Scientist: An arginine on one helix of this target, the Mth938-like domain-containing protein from Thiofilum, meets both the backbone and an acidic side chain of our 90-residue minibinder.

The target is: MKFSEALLDSTYRITGYDAQTLKVNGQVFEQSILLTAQSLEQPWSTKTFRDWGVSDITPLLQLKVEILLIGSGYRYQPLAPELYQLLVEHKQGFEVMDTAAACRTFNLLLMEARSVAAALFIN

The starting binder is: MTDEELYRIFFAPVGWNEMSDEALRLVAALRAKMLAVIAESLETGSPDAARRYKAELGKVETDDPAAKAAIAQLRDQLQALIDYIEEQNQ

Computed backbone of the complex, before any changes:
Amino acid sequence: MKFSEALLDSTYRITGYDAQTLKVNGQVFEQSILLTAQSLEQPWSTKTFRDWGVSDITPLLQLKVEILLIGSGYRYQPLAPELYQLLVEHKQGFEVMDTAAACRTFNLLLMEARSVAAALFIN
Amino acid sequence: MTDEELYRIFFAPVGWNEMSDEALRLVAALRAKMLAVIAESLETGSPDAARRYKAELGKVETDDPAAKAAIAQLRDQLQALIDYIEEQNQ
């Protein structure tokens, strides 16, 4: 069967980032995104990374990804302490990076067919 | 020291942007496994997994200077976890 998803390769890939925009498959986004190989959502379009809280991360645990990449914006910022506790307690693999690093890591892990999601803040 | 303060130590950033693609993939995989080791260690109250992983990290070879620094940092973070658990078990 030559219609497998692997043969049709319709996956999302990050094609650009600067402190103002993200590009996914050439499309420009100016607000934060939640990205997997097969889905793109904007669940936090009115929030900054600093305002991200437990109610925002808890649904991400249901994605069941091996690694949750969290891009904190142009410069690295840590999560609020209770968010680390939540992720560790649920044994969720994750990494917090500046967004440029997160974008690069997302693309590299997808090339290896790893189960990954990226929550990416732009600025 | 609180658990929240320890999480800040455990997840301090590494030099992702200074790594080659190959080094980045290596270090990202090592960090992902470290997170599982941290979770097991805190849940069980035993330093054994952290000790074993710290020793494994000592054997990882890389030519990338940023990856070398990141691995050394991970080993220091694991030692801090071991020390914390041992203090709690006294």

What surrounds that arginine?

Colleague: It is target Arg104, with Leu108 and Glu112 along the same helix. The site continues across a strand bearing Phe94 and Glu95 to a helix bearing Pro81, Tyr84 and Gln85. The binder covers it with two helices and their connecting loop. All structures and binding outcomes here are computed rather than measured.

Scientist: Is binding lower or higher after Leu35→Ile in the binder?

Colleague: Neither; it is predicted to be essentially the same, so the start remains the incumbent, our best so far. In helix 2, isoleucine keeps leucine's contact with target Phe94 and, along with binder Ala39, reaches target Lys91. Binder Trp16 loses target Ala101.

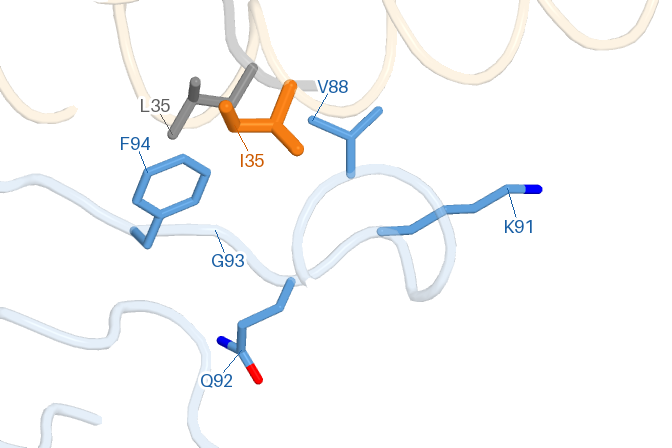
Leu35→Ile, with the old side chain gray, the new one orange, and target residues including Lys91 and Phe94 blue. Each close-up shows one of several predicted models, with close polar atoms joined by dashes; some don't hold up in repeat predictions, and the text doesn't count them.

Scientist: What effect does Phe11→Gln + Arg25→Leu have on recognition?

Colleague: Predicted recognition improves greatly, and this mutant becomes the incumbent. In helix 1, Phe11 lies against target Tyr84, Val88 and Phe94, whereas Gln11 finds no lasting partner. In helix 2, Leu25 gives up arginine's salt bridge to target Glu112 but still rests against it and Leu108. The binder repositions, bringing its Asp3 and Leu6 onto the target's Pro81 helix while its Pro13 leaves target Tyr76. Leucine may suit its nonpolar neighbour, and removing the ring may permit a better fit, but neither substitution can be credited alone.

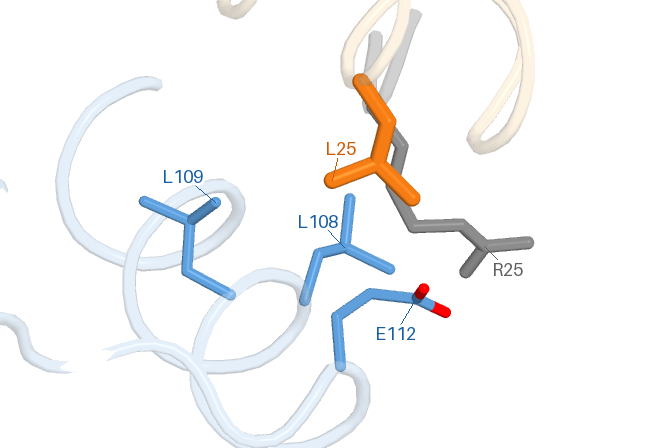
Arg25→Leu beside target Leu108, Leu109 and Glu112.

Scientist: Does Leu6→His + Asp21→Tyr improve or worsen binding?

Colleague: It worsens predicted binding severely, so the incumbent stays. Beforehand, Leu6 in helix 1 covers target Pro81, Tyr84 and Gln85, while Asp21 in helix 2 pairs with target Arg104 and touches Leu108. The mutant cannot be placed reliably, so its contacts are unknown. A more polar residue at 6, a bulky ring at 21, or both could be responsible.

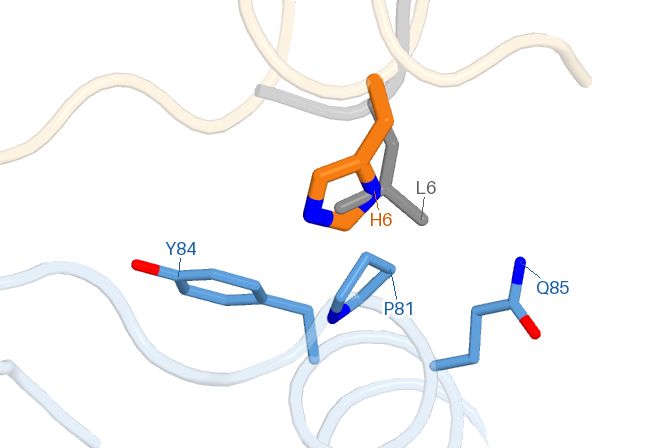
Leu6→His near target Pro81, Tyr84 and Gln85, with the mutant overlaid on the earlier pose.

Scientist: How does Ala32→Leu fare compared with the incumbent?

Colleague: It fares better in the predictions and is carried forward. Alanine at this helix 2 position has no consistent contact, while leucine reaches target Ile67 and Gly93. The longer side chain probably buries nonpolar strand surface left accessible by glycine's lack of a side chain.

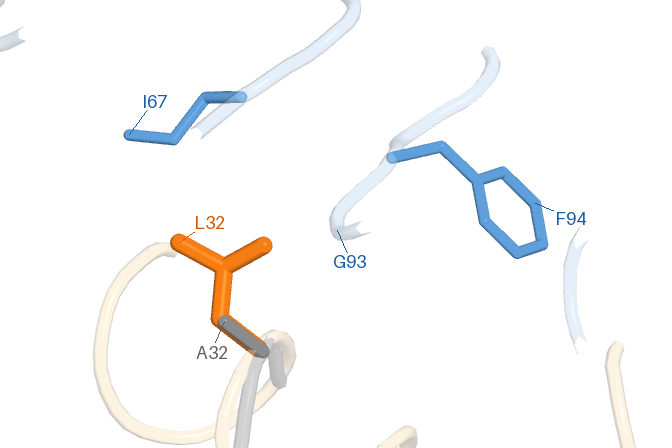
Ala32→Leu beside target Ile67, Gly93 and Phe94.

Scientist: How does Leu35→Val alter recognition?

Colleague: Modelled recognition is unchanged, and Leu35 stays. The smaller valine still meets target Phe94, which binder Phe10 and Leu32 now touch too, while binder Asn17 loses its hydrogen bond to target Asp98. Leucine's full length seems unnecessary.

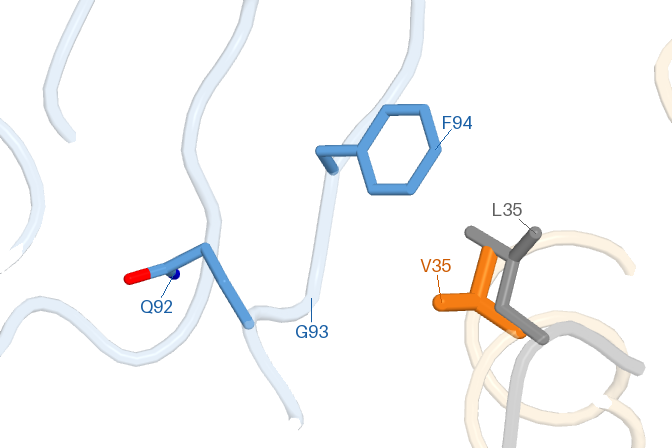
Leu35→Val beside target Gln92, Gly93 and Phe94.

Scientist: If we introduce Asp3→Lys, should we expect the binder to improve?

Colleague: Yes, improvement is expected, and this becomes the incumbent. Asp3 in helix 1 rests on target Pro81, whereas Lys3 only grazes target Gln85. Binder Leu6 leaves the target, but binder Glu4 regains target Pro81, binder Tyr7 regains target Gln85, and binder Gln11 gains a backbone hydrogen bond to target Tyr76. The benefit plausibly comes from helix 1 resettling, since the lysine forms no salt bridge with the target.

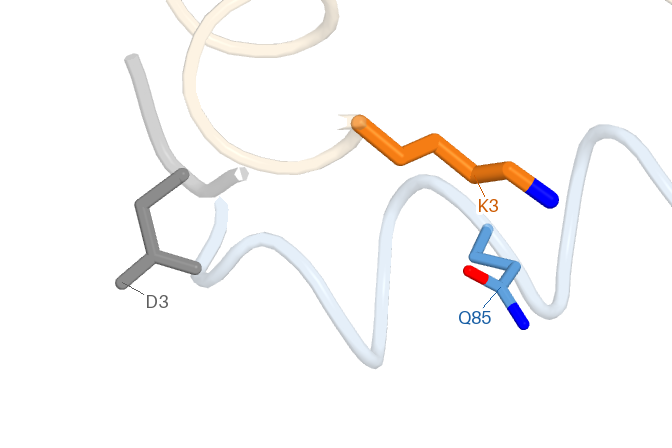
Asp3→Lys near target Gln85, with the old binder overlaid on the new pose.

Scientist: Is binding lower or higher after Asp21→Glu?

Colleague: Neither; computed binding is about the same, so Asp21 remains. Glutamate keeps the charge and the contact with target Leu108 but loses the salt bridge to target Arg104, suggesting that this bridge is dispensable.

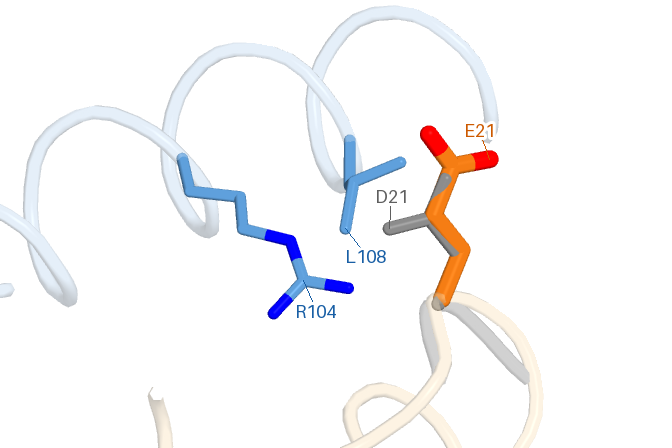
Asp21→Glu beside target Arg104 and Leu108.

Scientist: Help me understand the effect of Gln11→Val on recognition.

Colleague: Predicted recognition looks essentially the same, and Gln11 is retained. In the incumbent, glutamine lies against target Pro78, Leu79 and Tyr84 and hydrogen-bonds to the Leu79 backbone. Valine loses Leu79 but keeps the other packing and the backbone bond to target Tyr76, while binder Glu4 slips off target Pro81. The glutamine amide appears optional.

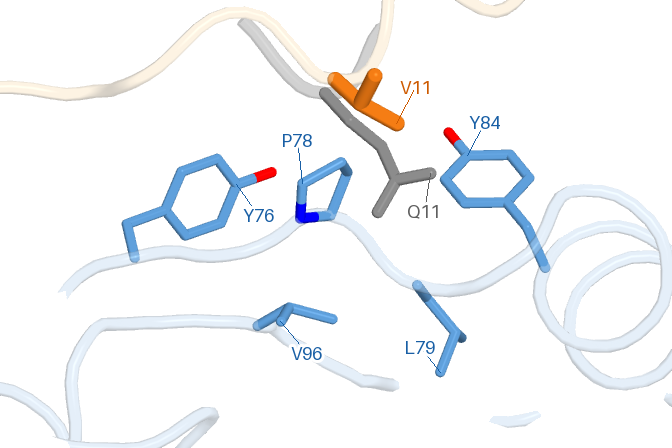
Gln11→Val among target Tyr76, Pro78, Leu79 and Tyr84.

Scientist: Can you tell me whether Leu35→Glu improves or worsens binding?

Colleague: Neither; the prediction is neutral, and the incumbent stands. Leucine touches target Gly93 and Phe94. Glutamate still lies against Phe94 and hydrogen-bonds to its backbone, but sits near the negative charge of target Glu95. The new bond and the repulsion may offset each other.

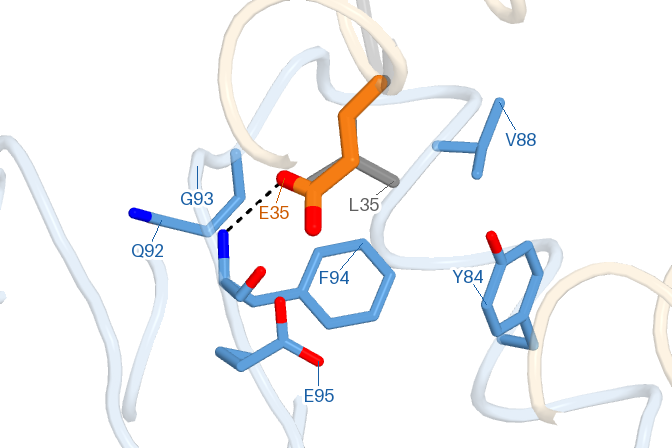
Leu35→Glu beside target Gly93, Phe94 and Glu95.

Scientist: How does the Tyr7→Met mutant fare?

Colleague: About equally, by prediction, so Tyr7 stays. Methionine covers the same target residues, Pro81, Tyr84 and Gln85, so a flexible nonpolar chain can apparently replace the ring. Binder Arg8 also meets target Pro81, and binder Ile38 meets target Val88, without evident benefit.

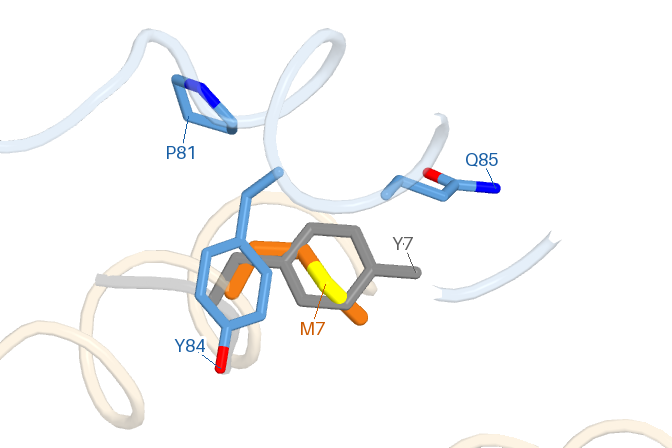
Tyr7→Met beside target Pro81, Tyr84 and Gln85.

Scientist: How does Asp21→Arg alter the way the binder recognises the target?

Colleague: Recognition is predicted to be unchanged, and the substitution is left behind. Arginine still touches target Leu108 and trades the salt bridge with target Arg104 for one with Glu112. Having both charges nearby may explain this tolerance. Binder Trp16, Leu25 and Leu32 lose their respective contacts with target Arg104, Leu108 and Phe94.

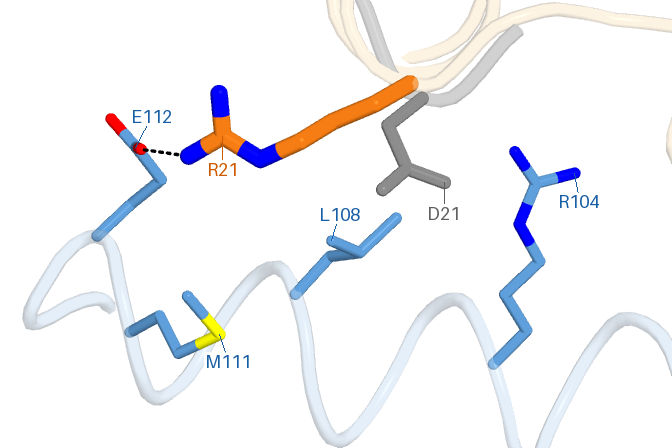
Asp21→Arg beside target Arg104, Leu108 and Glu112.

Scientist: Should we expect an improvement from Leu24→Glu?

Colleague: No, expect no meaningful change; Leu24 remains. This helix 2 leucine leans on target Arg104 and Thr105. Glutamate forms a salt bridge with the first, hydrogen-bonds to the second and reaches target Leu108. The cost of stripping water from a carboxylate may cancel those gains.

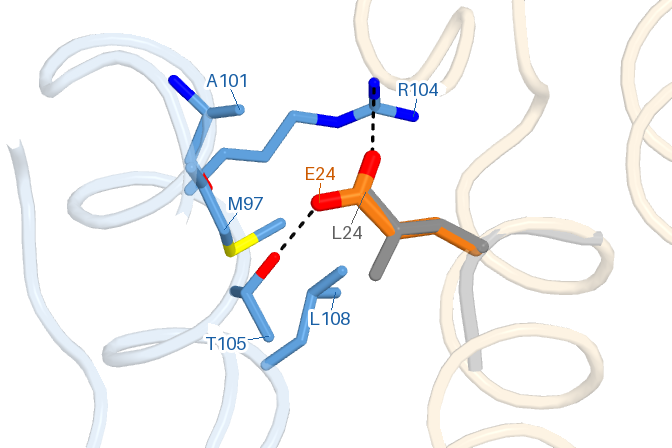
Leu24→Glu beside target Arg104, Thr105 and Leu108.

Scientist: Does binding come out lower or higher with Ala39→Gly?

Colleague: Neither; modelled binding is much the same, and Ala39 stays. Both residues merely brush target Val88 from helix 2, so the methyl group probably adds little to the interface.

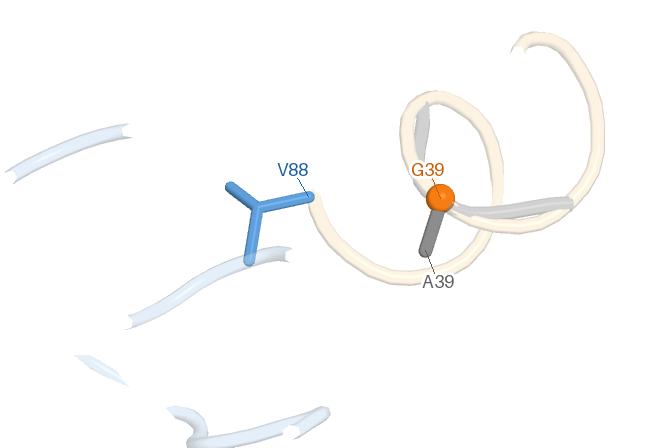
Ala39→Gly near target Val88.

Scientist: What does Arg31→Lys do to recognition?

Colleague: Computed recognition looks essentially the same, so Arg31 is kept. Either side chain extends from helix 2 to lie against target Glu95 and form a salt bridge, suggesting that either positive group serves. Binder Leu25 loses target Leu108 at no apparent cost.

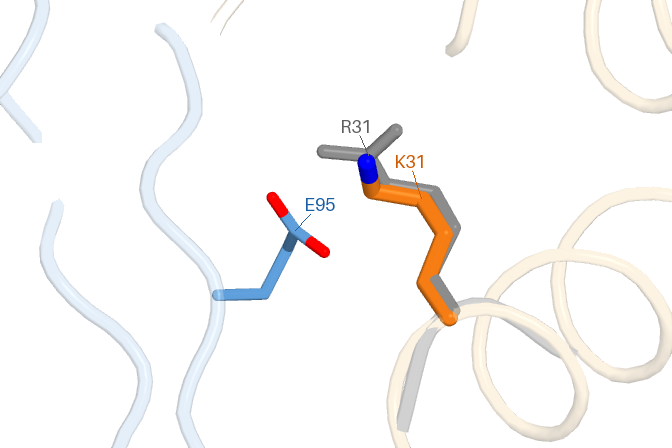
Arg31→Lys beside target Glu95.

Scientist: On the present incumbent, does Leu35→Ile improve or worsen binding?

Colleague: Neither; it is again predicted to be neutral, and leucine stays. Isoleucine holds target Phe94 but loses Gly93. Every residue tried here reaches Phe94, which may be why they perform alike.

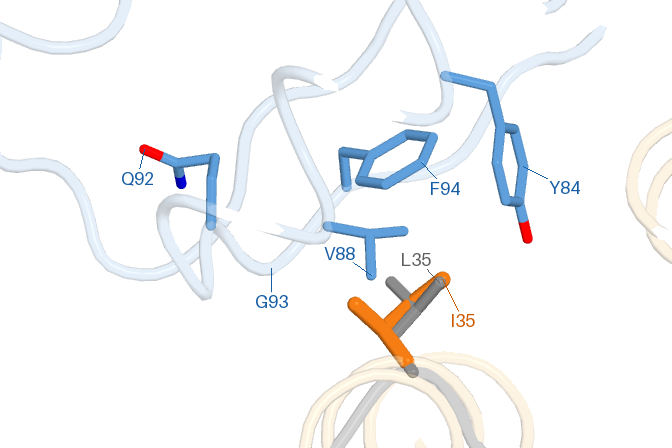
Leu35→Ile among target Tyr84, Val88, Gly93 and Phe94.

Scientist: How does Asn17→Ile compare with the incumbent?

Colleague: It fares about equally in the predictions and is not adopted. Asparagine in the binder's loop hydrogen-bonds to target Asp98, while isoleucine loses that bond and only skims target Arg104. The bond may be worth little because water can replace it.

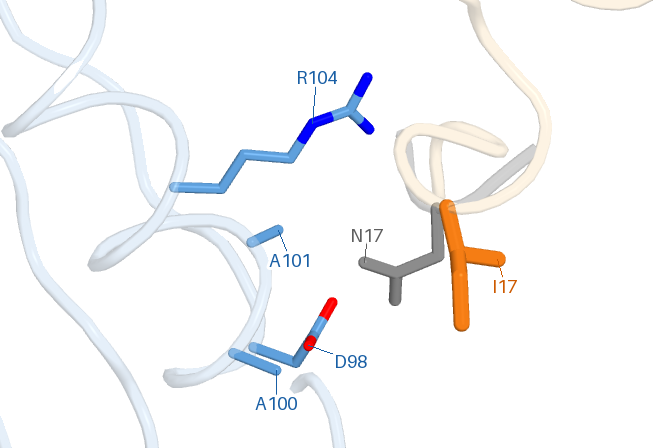
Asn17→Ile near target Asp98 and Arg104.

Scientist: Which design is best overall?

Colleague: The one carrying Asp3→Lys + Phe11→Gln + Arg25→Leu + Ala32→Leu. It is predicted to bind far better than the start, and its interface is modelled with confidence.

Its sequence is: MTKEELYRIFQAPVGWNEMSDEALLLVAALRLKMLAVIAESLETGSPDAARRYKAELGKVETDDPAAKAAIAQLRDQLQALIDYIEEQNQ

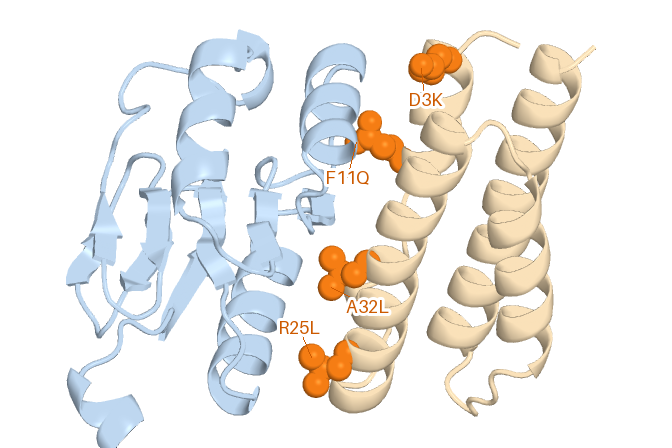
The whole final complex, with the target pale blue, the binder pale orange and side chains that differ from the start as orange spheres.

Scientist: What does this target want from a binder?

Colleague: The predictions favor nonpolar coverage of the target's strands, most clearly leucine at binder position 32 over target Ile67, Gly93 and Phe94. They also favor binder Gln11 and Leu25 as a pair, with Gln11 by the target's Tyr76 loop and Leu25 on target Leu108 and Leu109. Lysine is preferred to aspartate at binder position 3, apparently through the seating of helix 1, where tyrosine or methionine at 7 covers target Pro81, Tyr84 and Gln85.

In the binder's loop, Trp16 lies across target Glu95, Met97 and Ala101 and joins binder Met19 in backbone hydrogen bonding to target Arg104. Binder Glu43 pairs with target Lys91. Those binder residues are never varied, so their importance is inferred from contacts alone. Either arginine or lysine at binder position 31 complements target Glu95.

Binder positions 17, 24, 35 and 39 tolerate the substitutions tried, and 21 accepts either charge, but new salt bridges at 21 or 24 bring no predicted gain. The combinations to avoid, on these predictions, are His6 with Tyr21 and a return to Phe11 with Arg25.